Substitutions in an antibody Fv directed at SufBD

The target, a SufBD protein from Eubacteriales or possibly one domain of it: MEISSYIACLTGKDAKAACALTEQIAAESRDSGHWAPHLADFAALLQHKNSLVRNRGIYILAANAKWAGQEEFGILMDEFLRHITDEKPITARQCIQALPEIAAAQPGLVPRIRKMLEHADLTGYRDSMRPLLLKDIAAVLEQLP

The starting Fv: VH: QVQLQESGPGLVKPSETLSLTCTVSGFSLKNRILHWVRQAPGKGLEWLGVIFSNGEAFYNTPFTSRLTISVDTSKNQFSLKLSSVTAADTAVYYCARTESQIIQHWGQGTLVTVSS VL: EIVLTQSPDFQSVTPKEKVTITCRASQSVGKELHWYQQKPDQSPKLLIKHVSQSVSGIPSRFSGSGSGTDFTLTINSLEAEDAATYYCQQDAGAPPTFGQGTKLEIK

Computed backbone of the complex, before any changes:
Amino acid sequence: MEISSYIACLTGKDAKAACALTEQIAAESRDSGHWAPHLADFAALLQHKNSLVRNRGIYILAANAKWAGQEEFGILMDEFLRHITDEKPITARQCIQALPEIAAAQPGLVPRIRKMLEHADLTGYRDSMRPLLLKDIAAVLEQLP
Amino acid sequence: QVQLQESGPGLVKPSETLSLTCTVSGFSLKNRILHWVRQAPGKGLEWLGVIFSNGEAFYNTPFTSRLTISVDTSKNQFSLKLSSVTAADTAVYYCARTESQIIQHWGQGTLVTVSS
Amino acid sequence: EIVLTQSPDFQSVTPKEKVTITCRASQSVGKELHWYQQKPDQSPKLLIKHVSQSVSGIPSRFSGSGSGTDFTLTINSLEAEDAATYYCQQDAGAPPTFGQGTKLEIK
Repeated sequence: MEISSYIACLTGKDAKAACALTEQIAAESRDSGHWAPHLADFAALLQHKNSLVRNRGIYILAANAKWAGQEEFGILMDEFLRHITDEKPITARQCIQALPEIAAAQPGLVPRIRKMLEHADLTGYRDSMRPLLLKDIAAVLEQLP
Repeated sequence: QVQLQESGPGLVKPSETLSLTCTVSGFSLKNRILHWVRQAPGKGLEWLGVIFSNGEAFYNTPFTSRLTISVDTSKNQFSLKLSSVTAADTAVYYCARTESQIIQHWGQGTLVTVSS
Repeated sequence: EIVLTQSPDFQSVTPKEKVTITCRASQSVGKELHWYQQKPDQSPKLLIKHVSQSVSGIPSRFSGSGSGTDFTLTINSLEAEDAATYYCQQDAGAPPTFGQGTKLEIK
């Protein structure tokens, strides 16, 4: 099955199937680099208008950080780290919460991750969400080497 | 060793401002989150507010007009001010900090009595 | 605001018995549910984090379970030193909130 069929599922109307496929890819990525050749395709999900699709991209990229070359993954992180302040606060939280796994797999990214978290502009979020994002950022900063 | 110590007057007159300090020792305040929680005699725990290391504070809804929480990182001190107090504000006041983003380390608490 | 309701409010218990305390949330809190113990004239002490995760220095007789809106703290063989008030606490939403407390006394 070609990667385009997987991307079509992940971006498709059937959210249950897309969620199941996301979990399958992430689970397979725990023990195998099978999906790592396709990380650019998964990174394209981060630009999708639907935040659920962006979440799926975040999960898959984080699960594959350990299989990616440092230079290649660093390039993908330019777009990934923008989602620390994603327009949807739930997606921003998921992006921030994914960063410890990425930092463990790619220690060379720790200075970039720390800088982005320390300078994140959260003023656009509601008072009901901003303290939750601040909590998540503090948690990640505690975990970074 | 984490050490948190609340201090302030034990007695405050009605309509005045309750002012407390939490002094922190044994660790850096960078990236630390501090909460204030109170407990009226014989009652449960009531969350008052939180302050993040960037100085931004968030308050429980009933207190938004009366409560100010601040930090002075150069002095390792956090402050709480509660204005226009009544007898209902009589309580033990705790400062507490997080570990792994969960409230874990509590001061001993300080009793503040609001009485004329 | 997420309201946490504990049950029972009070329980008189015998040493070595199994004790359960429940906490119900007015909406889902995911795994952001924690348990505290408070002995008379003492500060609260964290017992269980994230529903069921152990905390260093806490006896293994304390365990937690549940999901979503329904959570349980279990003391599997009560000791006299466990006489205290127990609170659940959530930080899934802002503001964080505590349950009203469950007081355990020894018979």

The site is mostly helical, with a loop at Asp127 to Met129. Numbering runs sequentially along each chain. Binder residues are marked VH or VL, and unmarked residues are the target's. All structures and outcomes here come from computation, not measurement.

At the start, VH Phe52 and Phe58 cover Pro131 and Leu134, while VH Ile33 rests on Ala138. Salt bridges join VH Arg32 to Glu142, VH Glu56 to Arg130, and VL Glu32 and Asp91 to Lys135. Each variant is built on and compared with the baseline, the best design so far.

Is VH I33L/Q101E with VL A92S/G93D tolerated without loss of predicted affinity? No, much is lost, and the baseline stays. VH Gln101 lies against Lys135, Ala138 and Ala139 and hydrogen-bonds to Glu142, so a glutamate there may be repelled by that acid. The variant has no reliable pose, however, and no single substitution can be blamed.

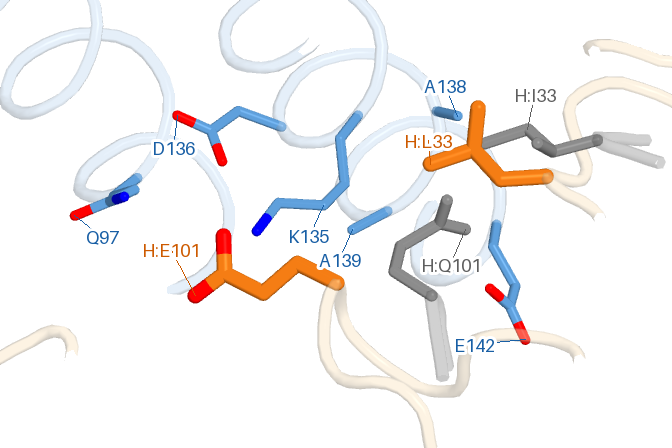
VH Q101E/I33L near Lys135, Ala138 and Glu142, with old side chains gray, new ones orange and target residues blue. These views use one predicted model apiece and draw its polar contacts as dashes; a bond that most other predictions lack is treated as absent in the text.

Would the VL K31T/G93S variant hurt the binder's grip? Yes, predicted binding is far weaker, and it is discarded. In the baseline, VL Lys31 makes no lasting contact and VL Gly93 only grazes Leu132. The variant cannot be placed with confidence, and these sparse contacts do not explain why.

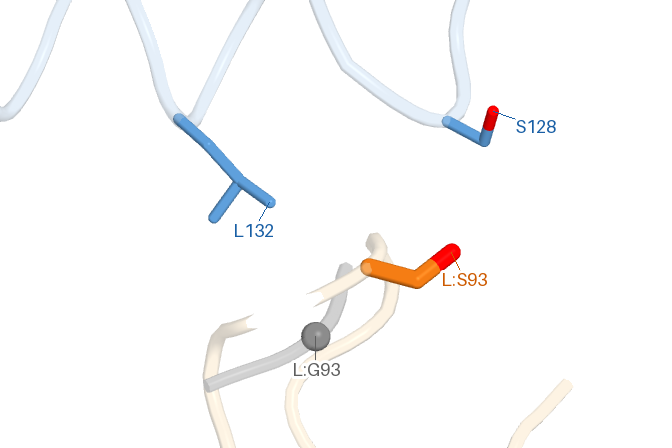
VL G93S beside Ser128 and Leu132.

With VH N31H/R32K and VL G93S, is binding tightened or loosened? Tightened, by the prediction, and this becomes the baseline. VH His31 and Lys32 keep their predecessors' contacts with Leu141 and Glu142, while VL Ser93 brushes Ser128, Met129 and Leu132. The pose shifts: VH Arg97 gains a salt bridge to Glu142 as VH Ser100 loses its hydrogen bond there. At Lys135, VH Thr98 gains packing, VH Gln101 trades packing for a backbone hydrogen bond, and VL Asp91 loses its backbone bond. The extra charge pairing at Glu142 may account for the gain.

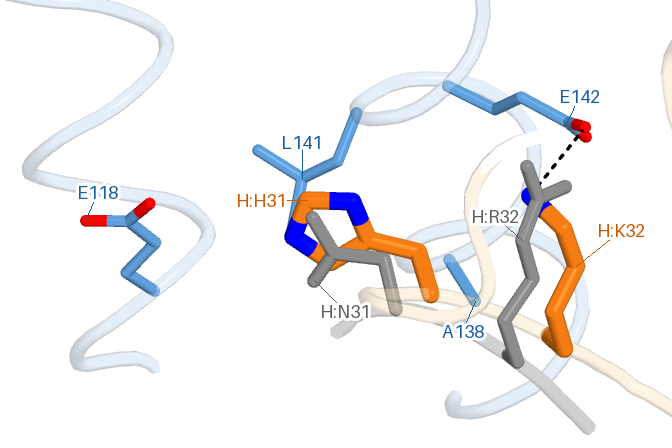
VH N31H/R32K with Leu141 and Glu142.

Does VH S100N with VL S93R do anything to binding at all? Yes, it is predicted to weaken it, so neither is kept. VH Ser100 lightly touches Ala139 and Gln143, whereas asparagine reaches only Gln143. VL Arg93 skims the same residues as the serine, adding bulk and charge without finding a salt bridge. The contacts leave the cause unclear.

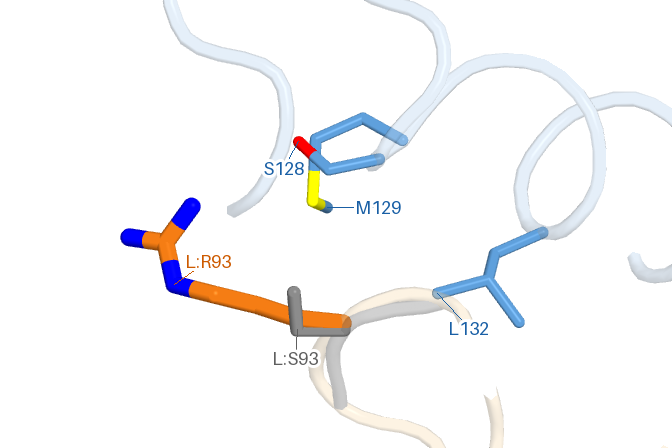
VL S93R beside Ser128, Met129 and Leu132.

Is VH I33R/Q101F with VL A92E tolerated without loss of affinity? No, predicted affinity falls sharply, and the baseline stands. VH Ile33 packs against Lys135 and Ala138, where arginine would bring like charges together. VH Gln101 sits against Gln97 and Ala139, where a rigid ring might fit poorly. Both ideas are tentative because the variant has no dependable pose.

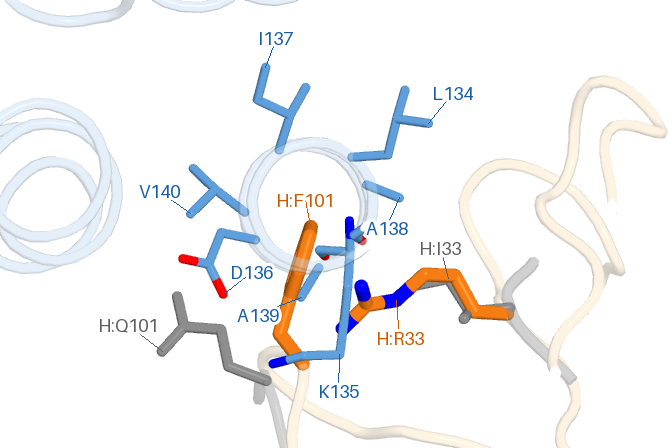
VH Q101F/I33R laid onto the baseline pose, near Lys135, Ala138 and Ala139.

Would VH I33L with VL A94G hurt the binder's grip? Yes, modelled binding is much weaker, and the pair is dropped. VL Ala94 shares a backbone-to-backbone hydrogen bond with Ser128 and nestles against Ser128 and Leu132. Glycine removes the methyl group and may loosen that loop. The VH residue facing Lys135 and Ala138 also changes shape, and with no trustworthy pose the effects cannot be separated.

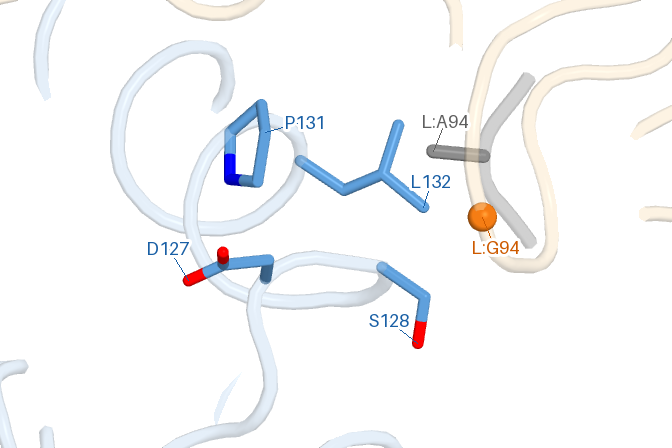
VL A94G with Ser128, Pro131 and Leu132.

With VH K30R/I33R and VL S93P, is binding tightened or loosened? Greatly loosened, the prediction says, so the baseline holds. VH Arg30 gains a salt bridge to Glu118 that the lysine lacked, but lies near Arg114. VH Arg33 replaces nonpolar packing with a positive charge beside Lys135, and VL Pro93 loses the serine's light contacts. The pose shifts, breaking the bridge from VH Arg97 to Glu142. Repulsion plausibly outweighs the new bonds.

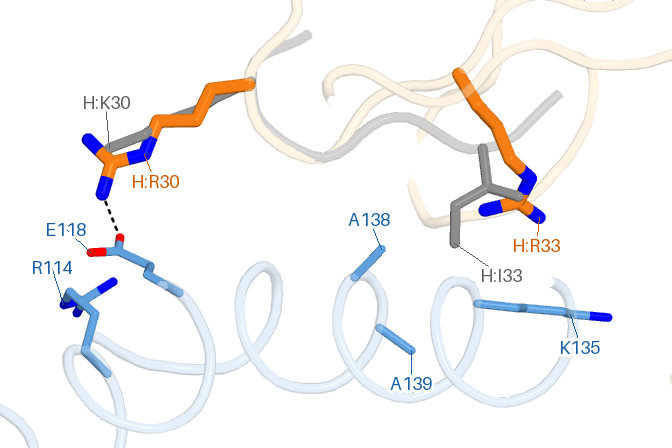
VH I33R/K30R with Arg114, Glu118 and Lys135.

Does VH H31N/K32R/I33L/E56D do anything to binding at all? Yes, it greatly weakens predicted binding and is set aside. VH Arg32 still pairs with Glu142, but VH Asn31 loses Leu141, VH Leu33 holds Lys135 without Ala138, and the shorter VH Asp56 gives up faint contacts with Arg130 and Leu134. Several small losses may add up.

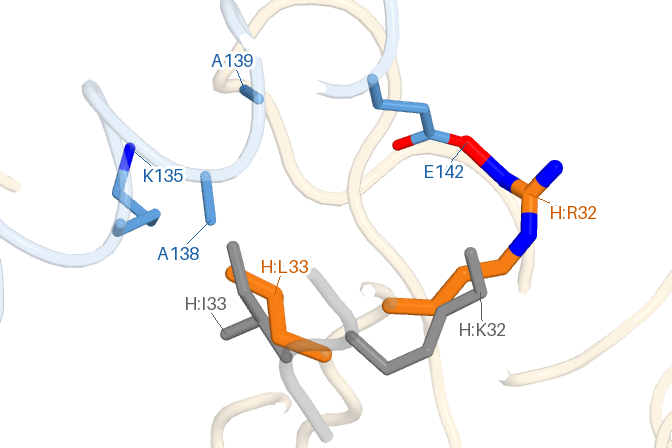
VH I33L/K32R with Lys135, Ala138 and Glu142.

Is VH E99S with VL A92G tolerated without loss of affinity? Yes, and predicted affinity even improves, so both join the baseline. VH position 99 has no stable contact before or after, and VL Gly92 grazes Arg93, Met129 and Leu132 as alanine did. The gains appear elsewhere, with VH Ile33 reaching Ala139 and VH Phe52 reaching Ala138. The smaller side chains may let the loops settle closer to the helix.

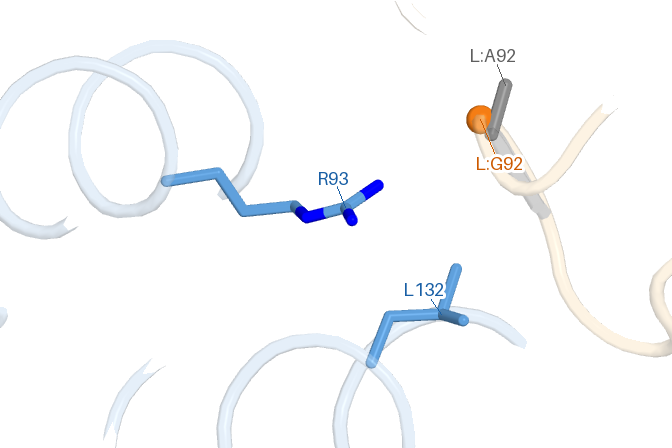
VL A92G near Arg93 and Leu132.

Would the VH K32Q/F52I variant hurt the binder's grip? Yes, it is expected to weaken binding severely and is not kept. Glutamine cannot reproduce the salt bridge from VH Lys32 to Glu142, and isoleucine lacks the broad ring that VH Phe52 lays over Leu134, Lys135 and Ala138. Either loss could matter, though no reliable pose emerges to show it.

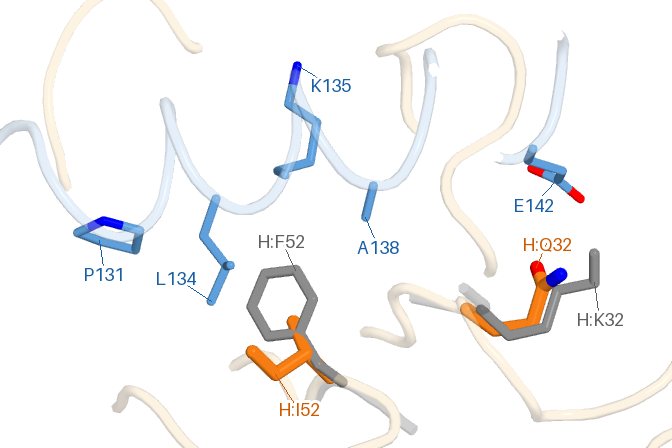
VH F52I/K32Q laid onto the baseline pose, with Leu134, Lys135, Ala138 and Glu142.

With VH H31G/I33L/E56D/T98D, is binding tightened or loosened? Much loosened, as modelled, leaving the baseline unchanged. VH Gly31 retains little of histidine's contact with Leu141, and VH Asp98 loses threonine's packing against Lys135. In a shifted pose, VH Leu33 meets Leu134 and Lys135 but leaves Ala138 and Ala139, and VH Lys32 parts from Glu142. VH Asp56 does form a salt bridge with Arg130, apparently too little to compensate.

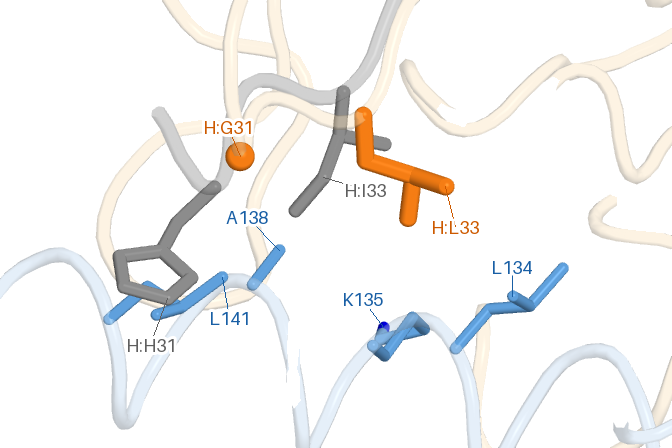
VH I33L/H31G near Leu134, Lys135, Ala138 and Leu141, with the old binder laid onto the new pose.

Does VH I33D/R97L with VL E32H/D91L do anything to binding at all? Yes, computed binding is far weaker, and the variant is dropped. It removes the salt bridges from VH Arg97 to Glu142, VL Glu32 to Arg93, and VL Asp91 to Arg93 and Lys135. The Fv takes a different pose, with VH Asp33 on the target's Ser32 and VL Leu91 on its Lys66 and Trp67. This suggests that the lost charge pairs help position the binder.

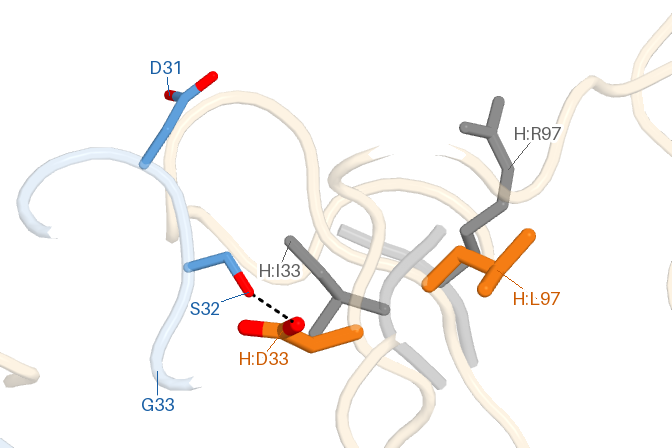
VH I33D/R97L near the target's Asp31, Ser32 and Gly33, with the old binder laid onto the new pose.

Is VL D91E/S93T tolerated without loss of affinity? Yes, predicted affinity is about unchanged, and the baseline is retained. VL Glu91 keeps the salt bridge to Lys135 and the backbone hydrogen bond to Arg93, though not the Arg93 salt bridge. VL Thr93 brushes Ser128 and Leu132 as serine does. Preserving an acid and a small hydroxyl residue seems to suffice.

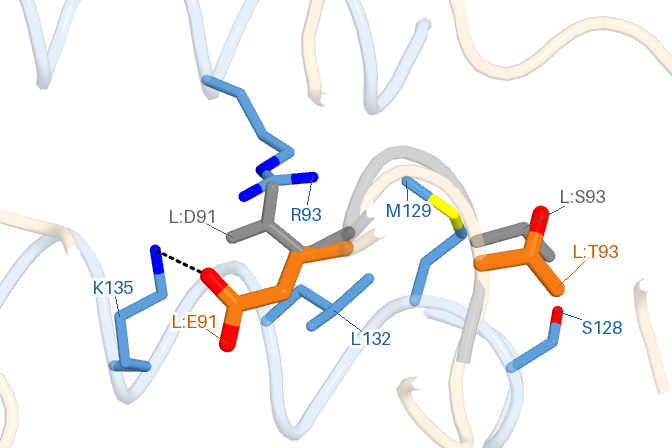
VL D91E/S93T with Arg93, Ser128, Leu132 and Lys135.

Would VH I33L/I102A with VL K31T/P96I hurt the binder's grip? No, it is predicted to improve it, and all four enter the baseline. VL Ile96 packs against Leu132, a nonpolar contact that proline did not make and a plausible, unisolated source of the gain. VH Leu33 keeps only Lys135, while VH Ala102 and VL Thr31 make no lasting contact. VL Asp91 also gains packing against Lys135, although VH Gln101 loses its backbone bond there and VL Glu32 nears the like-charged Asp136. VH I33L and VL K31T, previously seen only in losing variants, are evidently acceptable in this company.

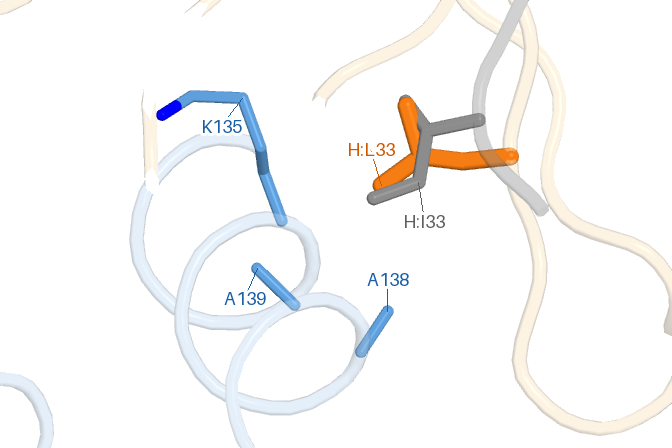
VH I33L with Lys135, Ala138 and Ala139.

With VH S99E/Q101E/Q104R and VL S93D, is binding tightened or loosened? Loosened a great deal, by the computation, so none is carried forward. VH Glu101 still lies against Gln97 but loses glutamine's hydrogen bonds to the Gln97 backbone and Gln143, probably because a carboxylate lacks the amide's donor. VH positions 99 and 104 stay clear of the target. VL Asp93 gains a salt bridge to Arg126 and a hydrogen bond to Ser128 without rescuing the variant.

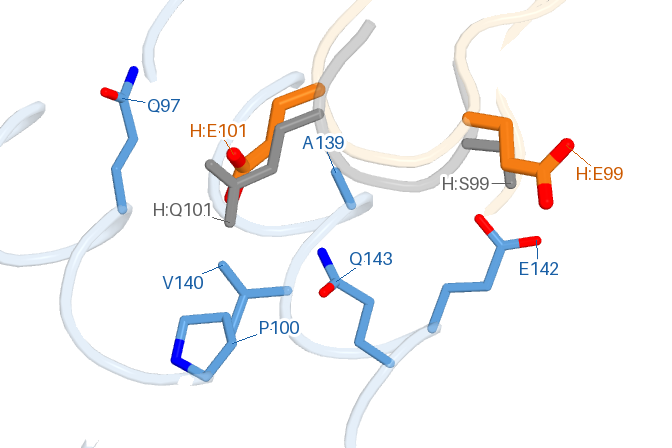
VH Q101E/S99E with Gln97, Ala139 and Gln143.

Does VH K32Y/F52I do anything to binding at all? Yes, it weakens modelled binding, and the baseline stays. VH Tyr32 loses lysine's packing and salt bridge at Glu142, while VH Ile52 holds Leu134 and Lys135 but misses Ala138. VH His31 and Leu33 pick up packing nearby, which may soften the loss, but VH Thr98 leaves Lys135 and VL Ile96 leaves Leu132.

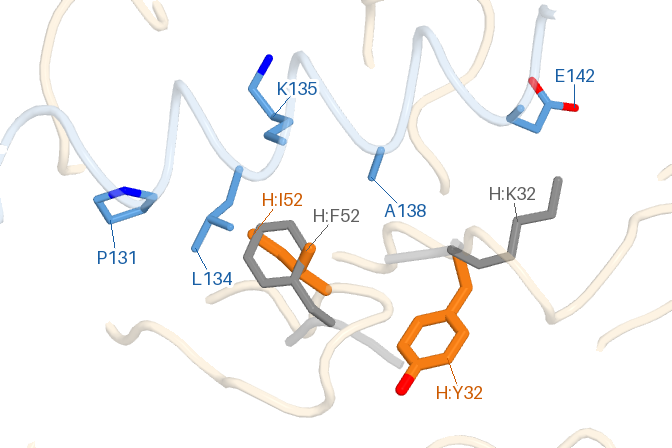
VH F52I/K32Y with Leu134, Lys135, Ala138 and Glu142.

Is VH E56D/Q101E tolerated without loss of affinity? No, predicted affinity drops steeply, and the pair is discarded. VH Asp56, a methylene shorter than glutamate, loses the Arg130 salt bridge in this pose. VH Glu101 again rests on Gln97 without the hydrogen bonds to its backbone and to Gln143. Both polar losses may contribute.

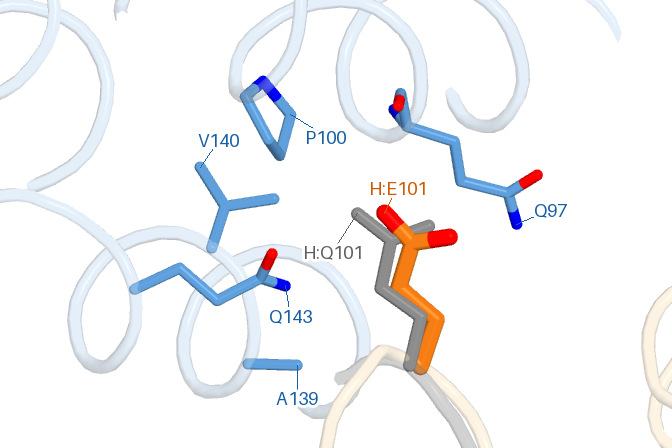
VH Q101E with Gln97, Ala139 and Gln143.

The best design carries VH N31H/R32K/I33L/E99S/I102A and VL K31T/A92G/G93S/P96I. It is predicted to bind far better than the start, with a confidently modelled interface.

Its sequence: VH: QVQLQESGPGLVKPSETLSLTCTVSGFSLKHKLLHWVRQAPGKGLEWLGVIFSNGEAFYNTPFTSRLTISVDTSKNQFSLKLSSVTAADTAVYYCARTSSQAIQHWGQGTLVTVSS VL: EIVLTQSPDFQSVTPKEKVTITCRASQSVGTELHWYQQKPDQSPKLLIKHVSQSVSGIPSRFSGSGSGTDFTLTINSLEAEDAATYYCQQDGSAPITFGQGTKLEIK

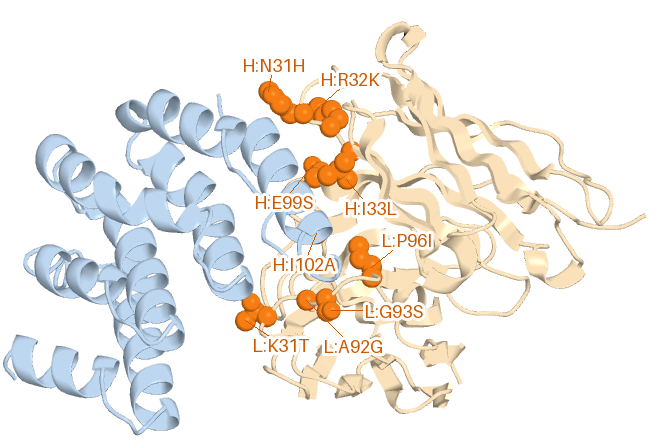
The final complex, with the target pale blue, the binder pale orange and side chains that differ from the start as orange spheres.

The predictions favor a nonpolar center surrounded by matched charges. Aromatic VH Phe52 and Phe58 cover the helix from Arg130 to Ala138, VH Leu33 and Thr98 lie against Lys135, and VH His31 rests on Leu141. VL Ala94 and Ile96 give Leu132 nonpolar partners, with the alanine also bonding to the Ser128 backbone. Glu142 suits positive side chains at VH 32 and 97, while Arg130, Arg93 and Lys135 suit the acids at VH 56, VL 32 and VL 91, the last being either aspartate or glutamate. At VH 101, a neutral amide serves Gln97 and Gln143.

The predictions disfavor variants with a charge at VH 33, glutamate or phenylalanine at VH 101, aspartate at VH 56, glycine at VL 94, or a neutral VH 32 together with isoleucine at VH 52. Every variant combines substitutions, so these preferences are inferences, and a substitution found in a losing combination can still belong in a better one.